Variants of a nanobody against a Pectobacteriaceae GCN5-related N-acetyltransferase

Target acetyltransferase: MHVDLIPATESDIDFLLQLRKLTMGKYLADIGASTDHESLMRRVRYEFEHAHIVQADGRPAGLFKYRFMPQEQHWYLIQIQIHPNFQNRGLGKQLIQNLLAQASTQNQAVVLSVLKNNPARHLYHRLGFQVTDQNDREFIMTCLPNAQ

Starting nanobody (VHH): QVQLVESGGGLVQAGGSLRLSCAASGRTSGIFSMGWYRQAPGKQRELVAAISSVGITTYGDFVKGRFTISRGNAKNTVYLQMNSLSVEDTAVYYCAARVRPSPHYDDDDDSAEYYWGQGTQVTVSS

The two are predicted to dock like this:
């Protein structure tokens, strides 16, 4: 399966809204966060210039949104979502491992946050992320360049 | 939502040292960077030092190795050790925290990216 990251454009917004409903809707509802259209759209547009469509064999399969933080000198994995039709194929793992490899060659950490009710935390831990902070809804996780 | 309290400023002779401290309280969980900025009368506020959540430090060019930022044992506390002070270092020093809205949920409007302390005066006499 060939995987590409293509910069997102305005034409991808409907796909991204649907994707967010499918991958995040339950976790958001369970913590009492809004899942209305406006709220979903604000998070789709959050740092949209850093959004990439994950394509699997030329088909839209997900979102990988990430950036370098120049002042903090680390990478920030903002959002990763894999469409249910493409889940359980190791796509999320592959995308994160590629980012970790890139960051490690530059001796840089990768930081992310994850909702406490989202089991993806366990994947991140297996990939070398550790919890470094938290709030009432989220863990903040960090992977240092030598922890991979 | 975040309150920052600075301490440790004061009057010092040129060549001397001071140690500033800053403690963050309130909803501190979104803080991903803390640091110090300074502002002399008639000048723009400028970065002195910052430390990220992963421990990476950044310094303003004027620091030239004289200052060191560090984290304290208490969570969300930072220190600025200032050595070899000169008259040009006279300014109000502000603690700052950078806060990031959640990328995952939208429960409220996004808040300010920066929170600031009220500042502490450092005066270096010749």
């Amino acid at each position: 399966m060939h995987v590409d990251l293509i910069p997102a454009t305005e034409s991808d917004i409907d796909f991204l809204l649907q994707l967010r409903k499918l991958t995040m809707g339950k976790y958001l509802a369970d913590i009492g966060a809004s899942t209305d259209h406006e709220s979903l759209m604000r998070r789709v547009r959050y740092e949209f210039e850093h959004a990439h469509i994950v394509q699997a064999d030329g088909r839209p399969a997900g979102l990988f949104k990430y950036r370098f933080m120049p002042q903090e000198q680390h990478w920030y994995l903002i959002q990763i979502q894999i469409h249910p039709n493409f889940q359980n194929r190791g796509l999320g793992k592959q995308l994160i491992q590629n980012l970790l490899a890139q960051a490690s060659t530059q001796n840089q950490a990768v930081v992310l946050s994850v909702l406490k009710n989202n089991p993806a935390r366990h994947l991140y831990h297996r990939l070398g992320f550790q919890v470094t902070d938290q709030n009432d809804r989220e863990f903040i996780m960090t992977c240092l360049p030598n922890a991979q | 939502q975040v309150q920052l309290v600075e301490s440790g400023g004061g009057l010092v002779q040129a060549g001397g040292s001071l140690r500033l401290s800053c403690a963050a309280s309130g909803r501190t969980s979104g803080i991903f960077s803390m640091g110090w900025y300074r502002q002399a009368p008639g000048k723009q506020r400028e970065l002195v030092a910052a430390i990220s959540s992963v421990g990476i430090t950044t310094y303003g060019d004027f620091v030239k190795g004289r200052f060191t930022i560090s984290r304290g044992n208490a969570k969300n506390t930072v220190y600025l050790q200032m050595n070899s002070l000169s008259v040009e270092d006279t300014a109000v020093y502000y603690c700052a925290a950078r806060v990031r809205p959640s990328p995952h949920y939208d429960d409220d409007d996004d808040s300010a990216e920066y929170y600031w302390g009220q500042g502490t005066q450092v005066t270096v006499s010749s």

The site spanned helical target residues, including R20, R42 and R43, neighbouring strands bearing M69, Y76, S113, L115 and E138, and a loop carrying Q71 and E72. The binder's CDR3 reached across all three regions, while CDR1, CDR2 and the framework added contacts around that loop and near target D133. Numbering is sequential along each chain and follows no antibody scheme. All structures and changes in binding were predicted, not measured.

1. For binding to the target, R98K with D107V was predicted to be inconsequential. Lysine kept the arginine's hydrogen bond to target Q71 and salt bridge to E72, though not its packing on Q71. Binder position 107 made no lasting contact in either form. The starting design was retained.

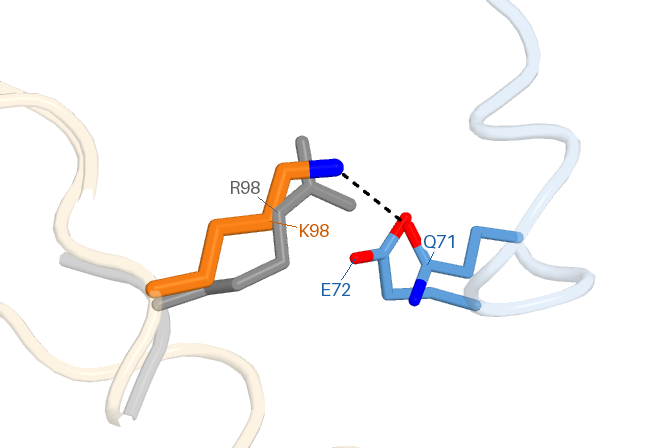
Binder swap R98K beside target Q71 and E72, with the old side chain gray, the new one orange and target residues blue. These views use one predicted model apiece and draw its polar contacts as dashes; only those that persist from model to model count as bonds in the text.

2. The Y105F/D106S variant bound about as well as the starting design in the prediction. Without its hydroxyl, the ring left target A33 but still lay against L115, R137 and E138. Serine gave up the salt bridges to target R42 and R43, perhaps offset by binder D109 pairing with R43. Neither swap was kept.

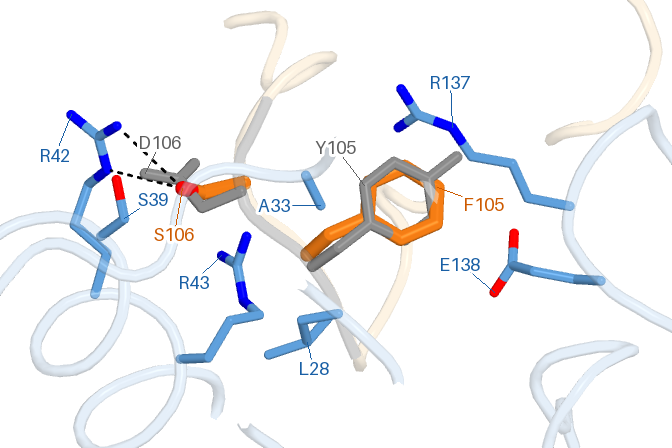
Y105F and D106S with target A33, R42, R43, R137 and E138.

3. What T58N and D110E did, essentially, was leave predicted binding as it was. Asparagine lost the CDR2 hydrogen bond to the backbone of target Q71, which suggested that this bond was dispensable. Glutamate preserved the negative charge and the salt bridge to target R43. The variant was set aside.

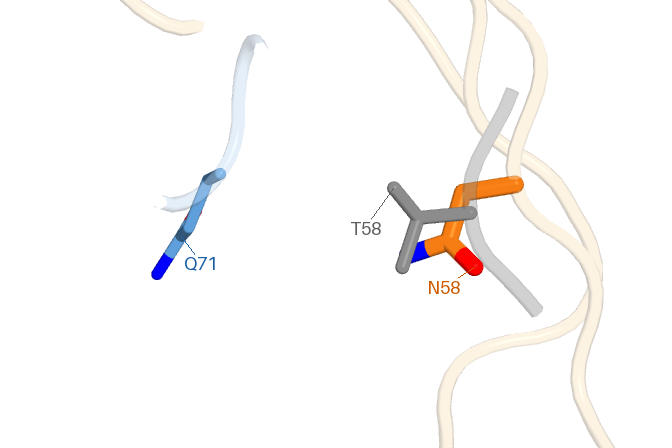
T58N near target Q71.

4. In computed binding, the S52E/D106W variant was unchanged. Binder E52 stayed against target E72 and added a hydrogen bond to H74. Tryptophan rested on target S39, R42 and R43 but could not form the aspartate's salt bridges. Gains and losses may have cancelled, and the starting design stood.

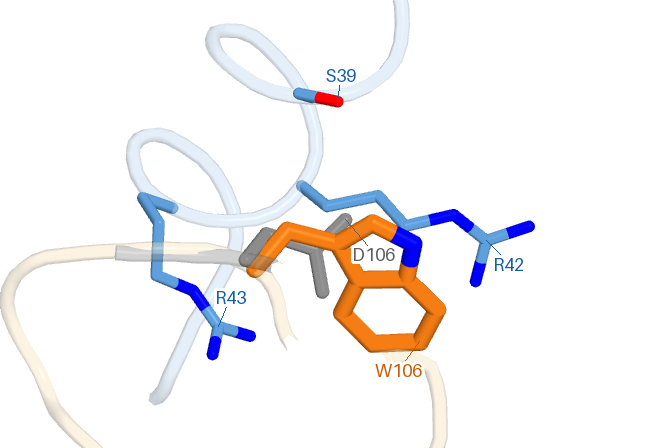
D106W with target S39, R42 and R43.

5. R100Y with H104E seemed to hurt predicted binding. Tyrosine still covered target M69 and Y76 but lost the salt bridge to E47. Glutamate paired with target R20 and touched M24, while giving up the histidine's hydrogen bonds to S113. This variant alone could not assign the loss to either swap, and it was dropped.

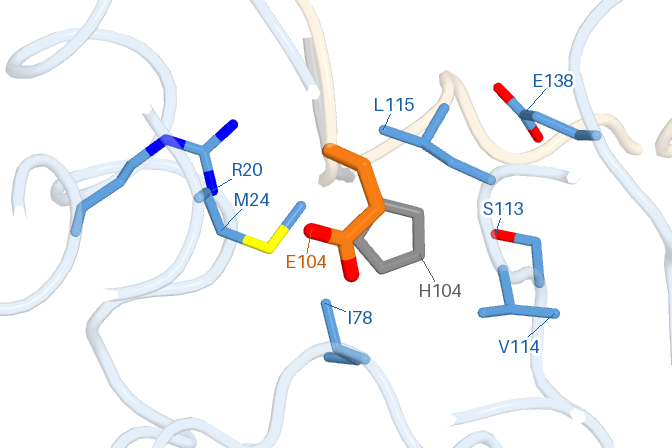
H104E among target R20, M24, S113 and L115.

6. For modelled binding, S52Y with I56L was harmful. In CDR2, the small serine had sat against target E72, whereas tyrosine lay on Q71, and leucine lost the isoleucine's contact with Q73. Binder F32, S33 and Y37 also shed contacts, possibly because the bulkier ring shifted the pose. Both swaps were discarded.

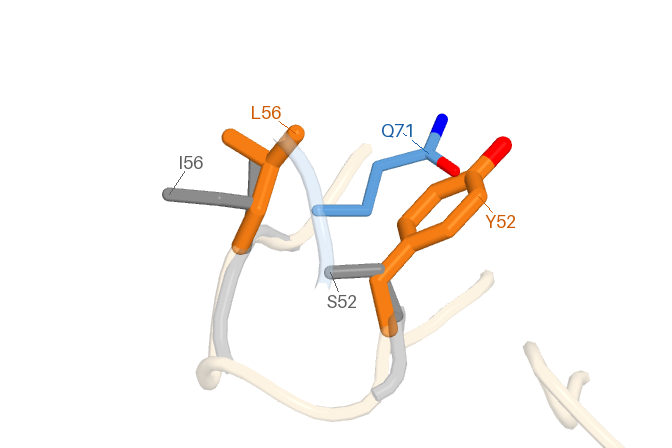
S52Y and I56L near target Q71, with the old binder superposed on the new pose.

7. The P101E/D106G variant was expected to bind worse than the starting design. Glutamate stayed on target Y46 and gained a salt bridge to R43, but glycine only grazed R42 and R43, the aspartate's former partners. Removing a proline while adding a glycine may also have loosened CDR3. Neither was carried forward.

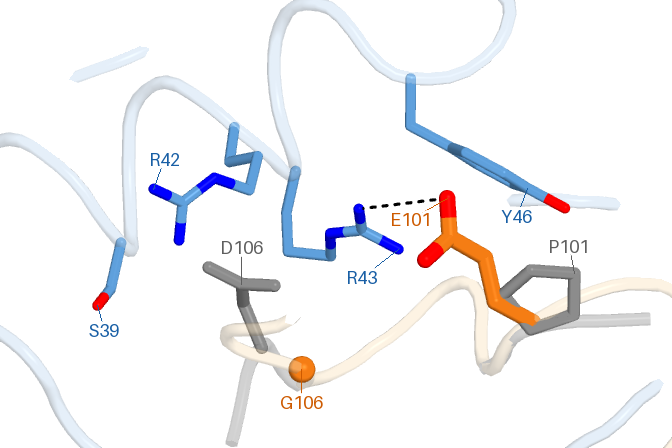
P101E and D106G with target S39, R42, R43 and Y46.

8. What R98D and R100A did was reduce predicted binding sharply. The arginines had formed salt bridges with target E72 and E47, respectively. The variant could not be placed reliably, so its contacts were unknown, although an acid facing E72 and a side chain too short to cover M69 and Y76 were plausible liabilities. The starting design remained the best design so far.

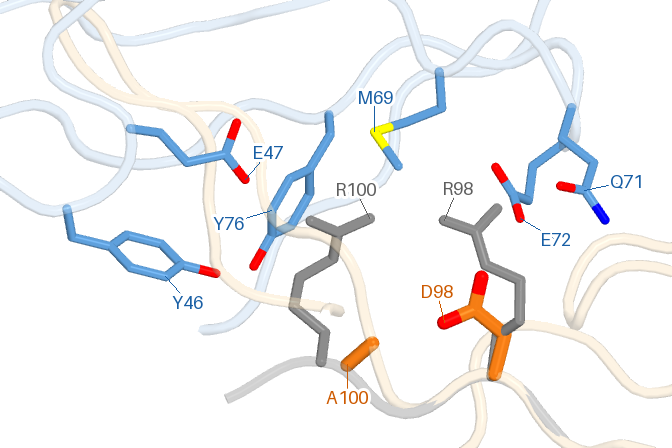
R98D and R100A superposed on the earlier design's pose, with target E47, M69, Q71, E72 and Y76.

9. In predicted binding, the I31T/H104E variant was improved, and it became the best design so far. Binder position 31 had no persistent contact before or after. Binder E104 kept the backbone hydrogen bond to target R20 and the packing on L115 but lost the bonds to S113. Elsewhere, binder F32 reached target Y76, and the backbone of binder S102 bonded to target R43. Both contacts had also appeared in variant 5, so they did not readily explain the gain.

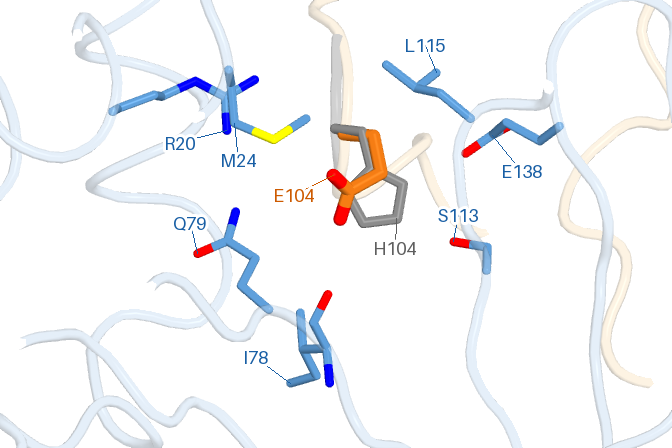
H104E with target R20, M24, S113, L115 and E138.

10. R98Q with Y114N appeared to hurt modelled binding severely. Neutral glutamine lost the salt bridge to target E72 and scarcely reached that loop, while asparagine lost the tyrosine's hydrogen bond to Q71. Beside variants 1 and 8, this suggested a need for positive charge at binder position 98, although that position was never changed alone. The swaps were rejected.

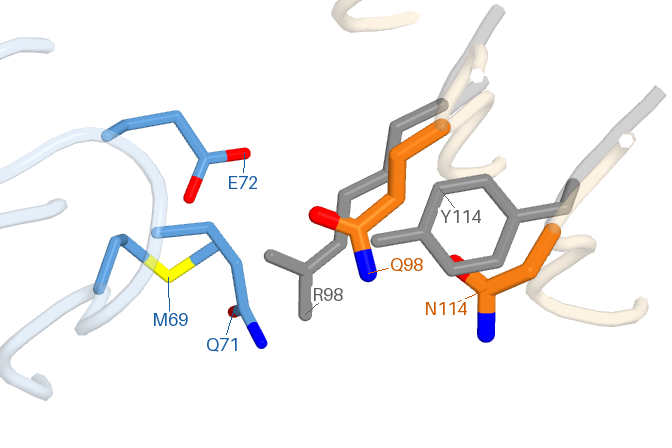
R98Q and Y114N beside target M69, Q71 and E72.

11. For binding to the target, E104Y with Y105F was computed to be beneficial. Binder Y104 regained a hydrogen bond to the backbone of target S113 and spread over M24, S113, V114, L115 and E138. Binder F105 added target L28, I31, A33 and L115 to the tyrosine's contacts with R137 and E138. These rings probably suited the nonpolar side chains there, though Y105F had brought no gain in variant 2. This became the best design so far.

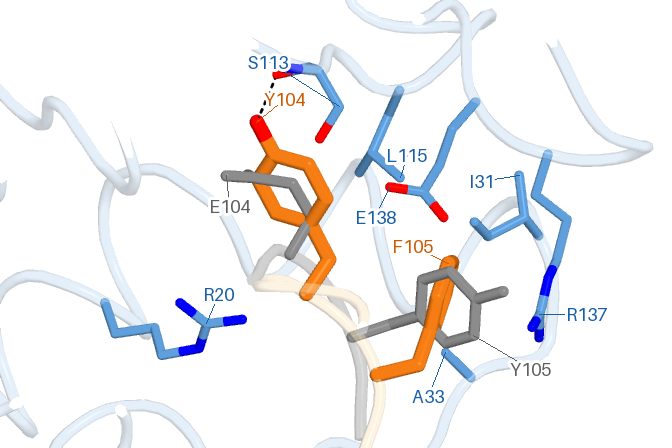
E104Y and Y105F among target R20, I31, A33, S113, L115 and E138.

12. The A50W/R98K variant bound worse than the best design so far, according to the prediction. Tryptophan pressed on target Q71, which alanine had only brushed, and lysine kept the salt bridge to E72 without packing against it. CDR1 lost hydrogen bonds to target D133 and N135. Since R98K had been tolerated in variant 1, the tryptophan's bulk was the likelier cause, though the backgrounds differed. Neither swap was kept.

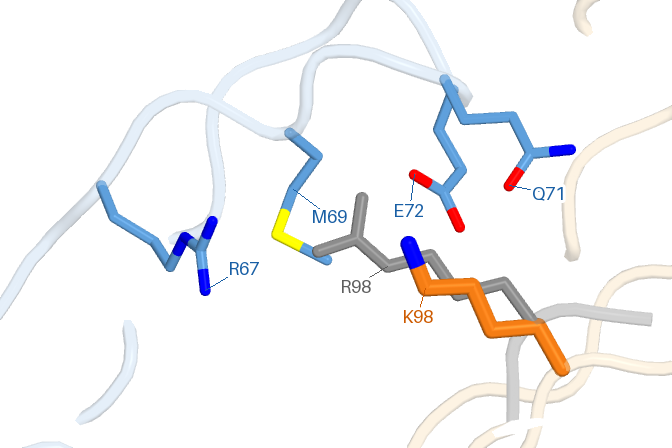
R98K with target R67, M69, Q71 and E72.

13. The effect of I56L and Y114V was to leave computed binding about where it was. Leucine took over the isoleucine's contact with target Q73. Valine made no stable contact, but in this background the tyrosine had hardly touched target Q71, so there was probably little to lose. Variant 11 remained the best design so far.

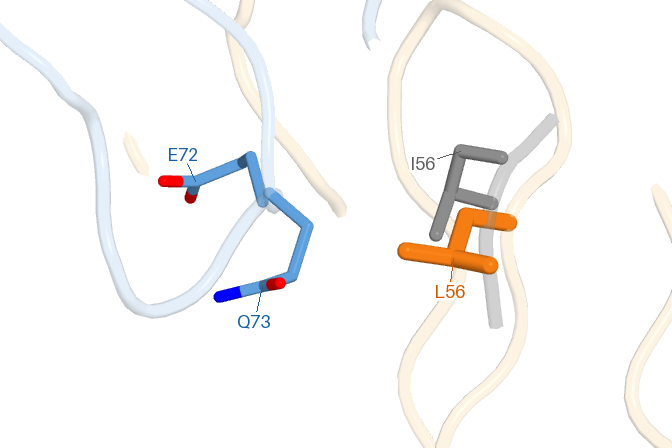
I56L beside target E72 and Q73.

14. In modelled binding, the R100M/Y104H variant was improved, making it the best design so far. Methionine gave up the arginine's salt bridge to target E138 and contact with I140, and lay on M69 and Y76, a patch plausibly suited to a flexible nonpolar chain. The restored histidine covered less of the target than tyrosine but kept the hydrogen bonds to R20 and S113. The two swaps' contributions could not be separated.

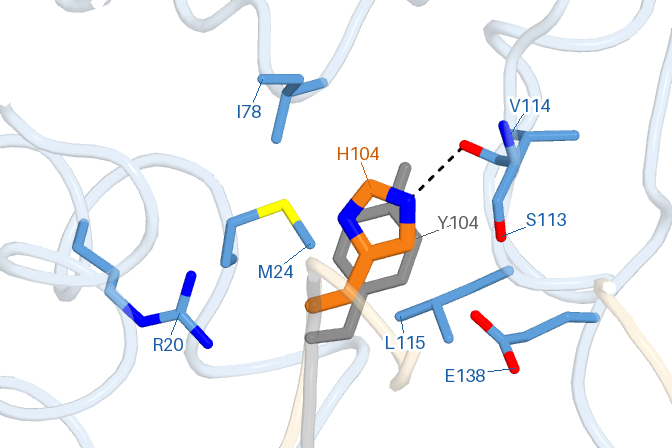
Y104H among target R20, M24, S113, V114 and L115.

15. P101Y with F105M seemed to hurt predicted binding greatly. Tyrosine met target Y46 as proline had, but methionine lost the phenylalanine's hold on target I31, A33 and L115 and only skimmed R137 and E138. Loss of the broad ring, of the proline's rigidity, or of both may have been responsible. The variant was dropped.

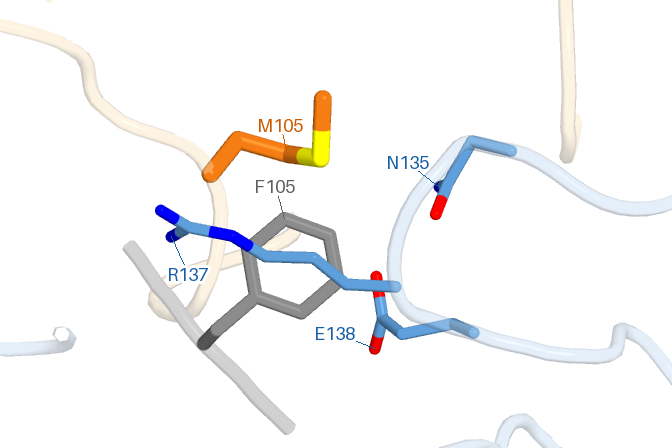
F105M near target N135, R137 and E138, with the old binder superposed on the new pose.

16. For predicted binding, S29T with E113Y was very harmful. Threonine lost the serine's hydrogen bond and packing with target N135, and binder G30 lost its bond to target D133. Binder position 113, formerly an acid near target E47, now bonded through its backbone to target N135. This suggested a shifted pose that outweighed any relief of charge repulsion. Neither swap was adopted.

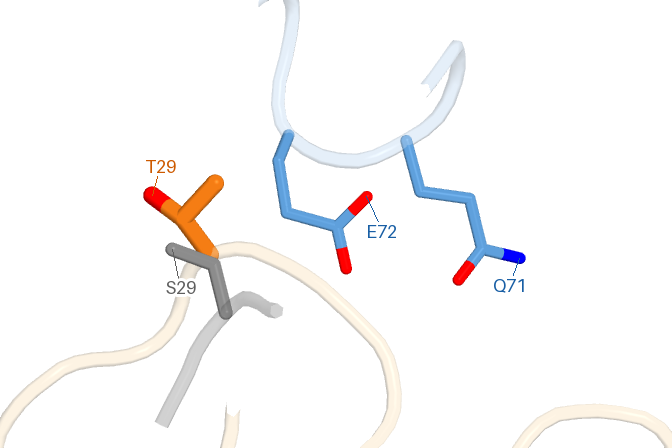
S29T with target Q71 and E72, the old binder superposed on the new pose.

Variant 14 was the best overall, with a confidently modelled interface and far better predicted binding than the starting design. It carried I31T, R100M and Y105F, position 104 having returned to histidine.

Final nanobody: QVQLVESGGGLVQAGGSLRLSCAASGRTSGTFSMGWYRQAPGKQRELVAAISSVGITTYGDFVKGRFTISRGNAKNTVYLQMNSLSVEDTAVYYCAARVMPSPHFDDDDDSAEYYWGQGTQVTVSS

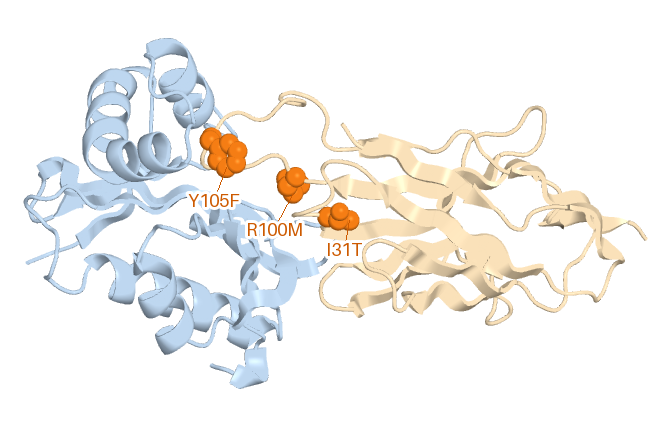
The whole final complex, with the target pale blue, the binder pale orange and side chains that differ from the start as orange spheres.

Because swaps came in pairs, preferences at single positions remained inferences. The predictions favored an interface carried by CDR3, with a positive residue at binder position 98 facing target E72, methionine at 100 over target M69 and Y76, and an aromatic ring at 105 against target I31, A33 and L115. Position 104 accepted several side chains, with histidine or tyrosine bonding to the target S113 backbone in the best-ranked designs. Those designs also kept binder P101 on target Y46 and, in CDR1, S29 on target N135 and F32 by target M69 and Y76. Binder positions 58, 107 and 110 tolerated the swaps tried, and 106 accepted serine or tryptophan. The predictions disfavored variants that removed the positive charge at 98, placed large aromatics at 50 or 52, replaced P101 together with D106 or F105, or combined S29T with E113Y.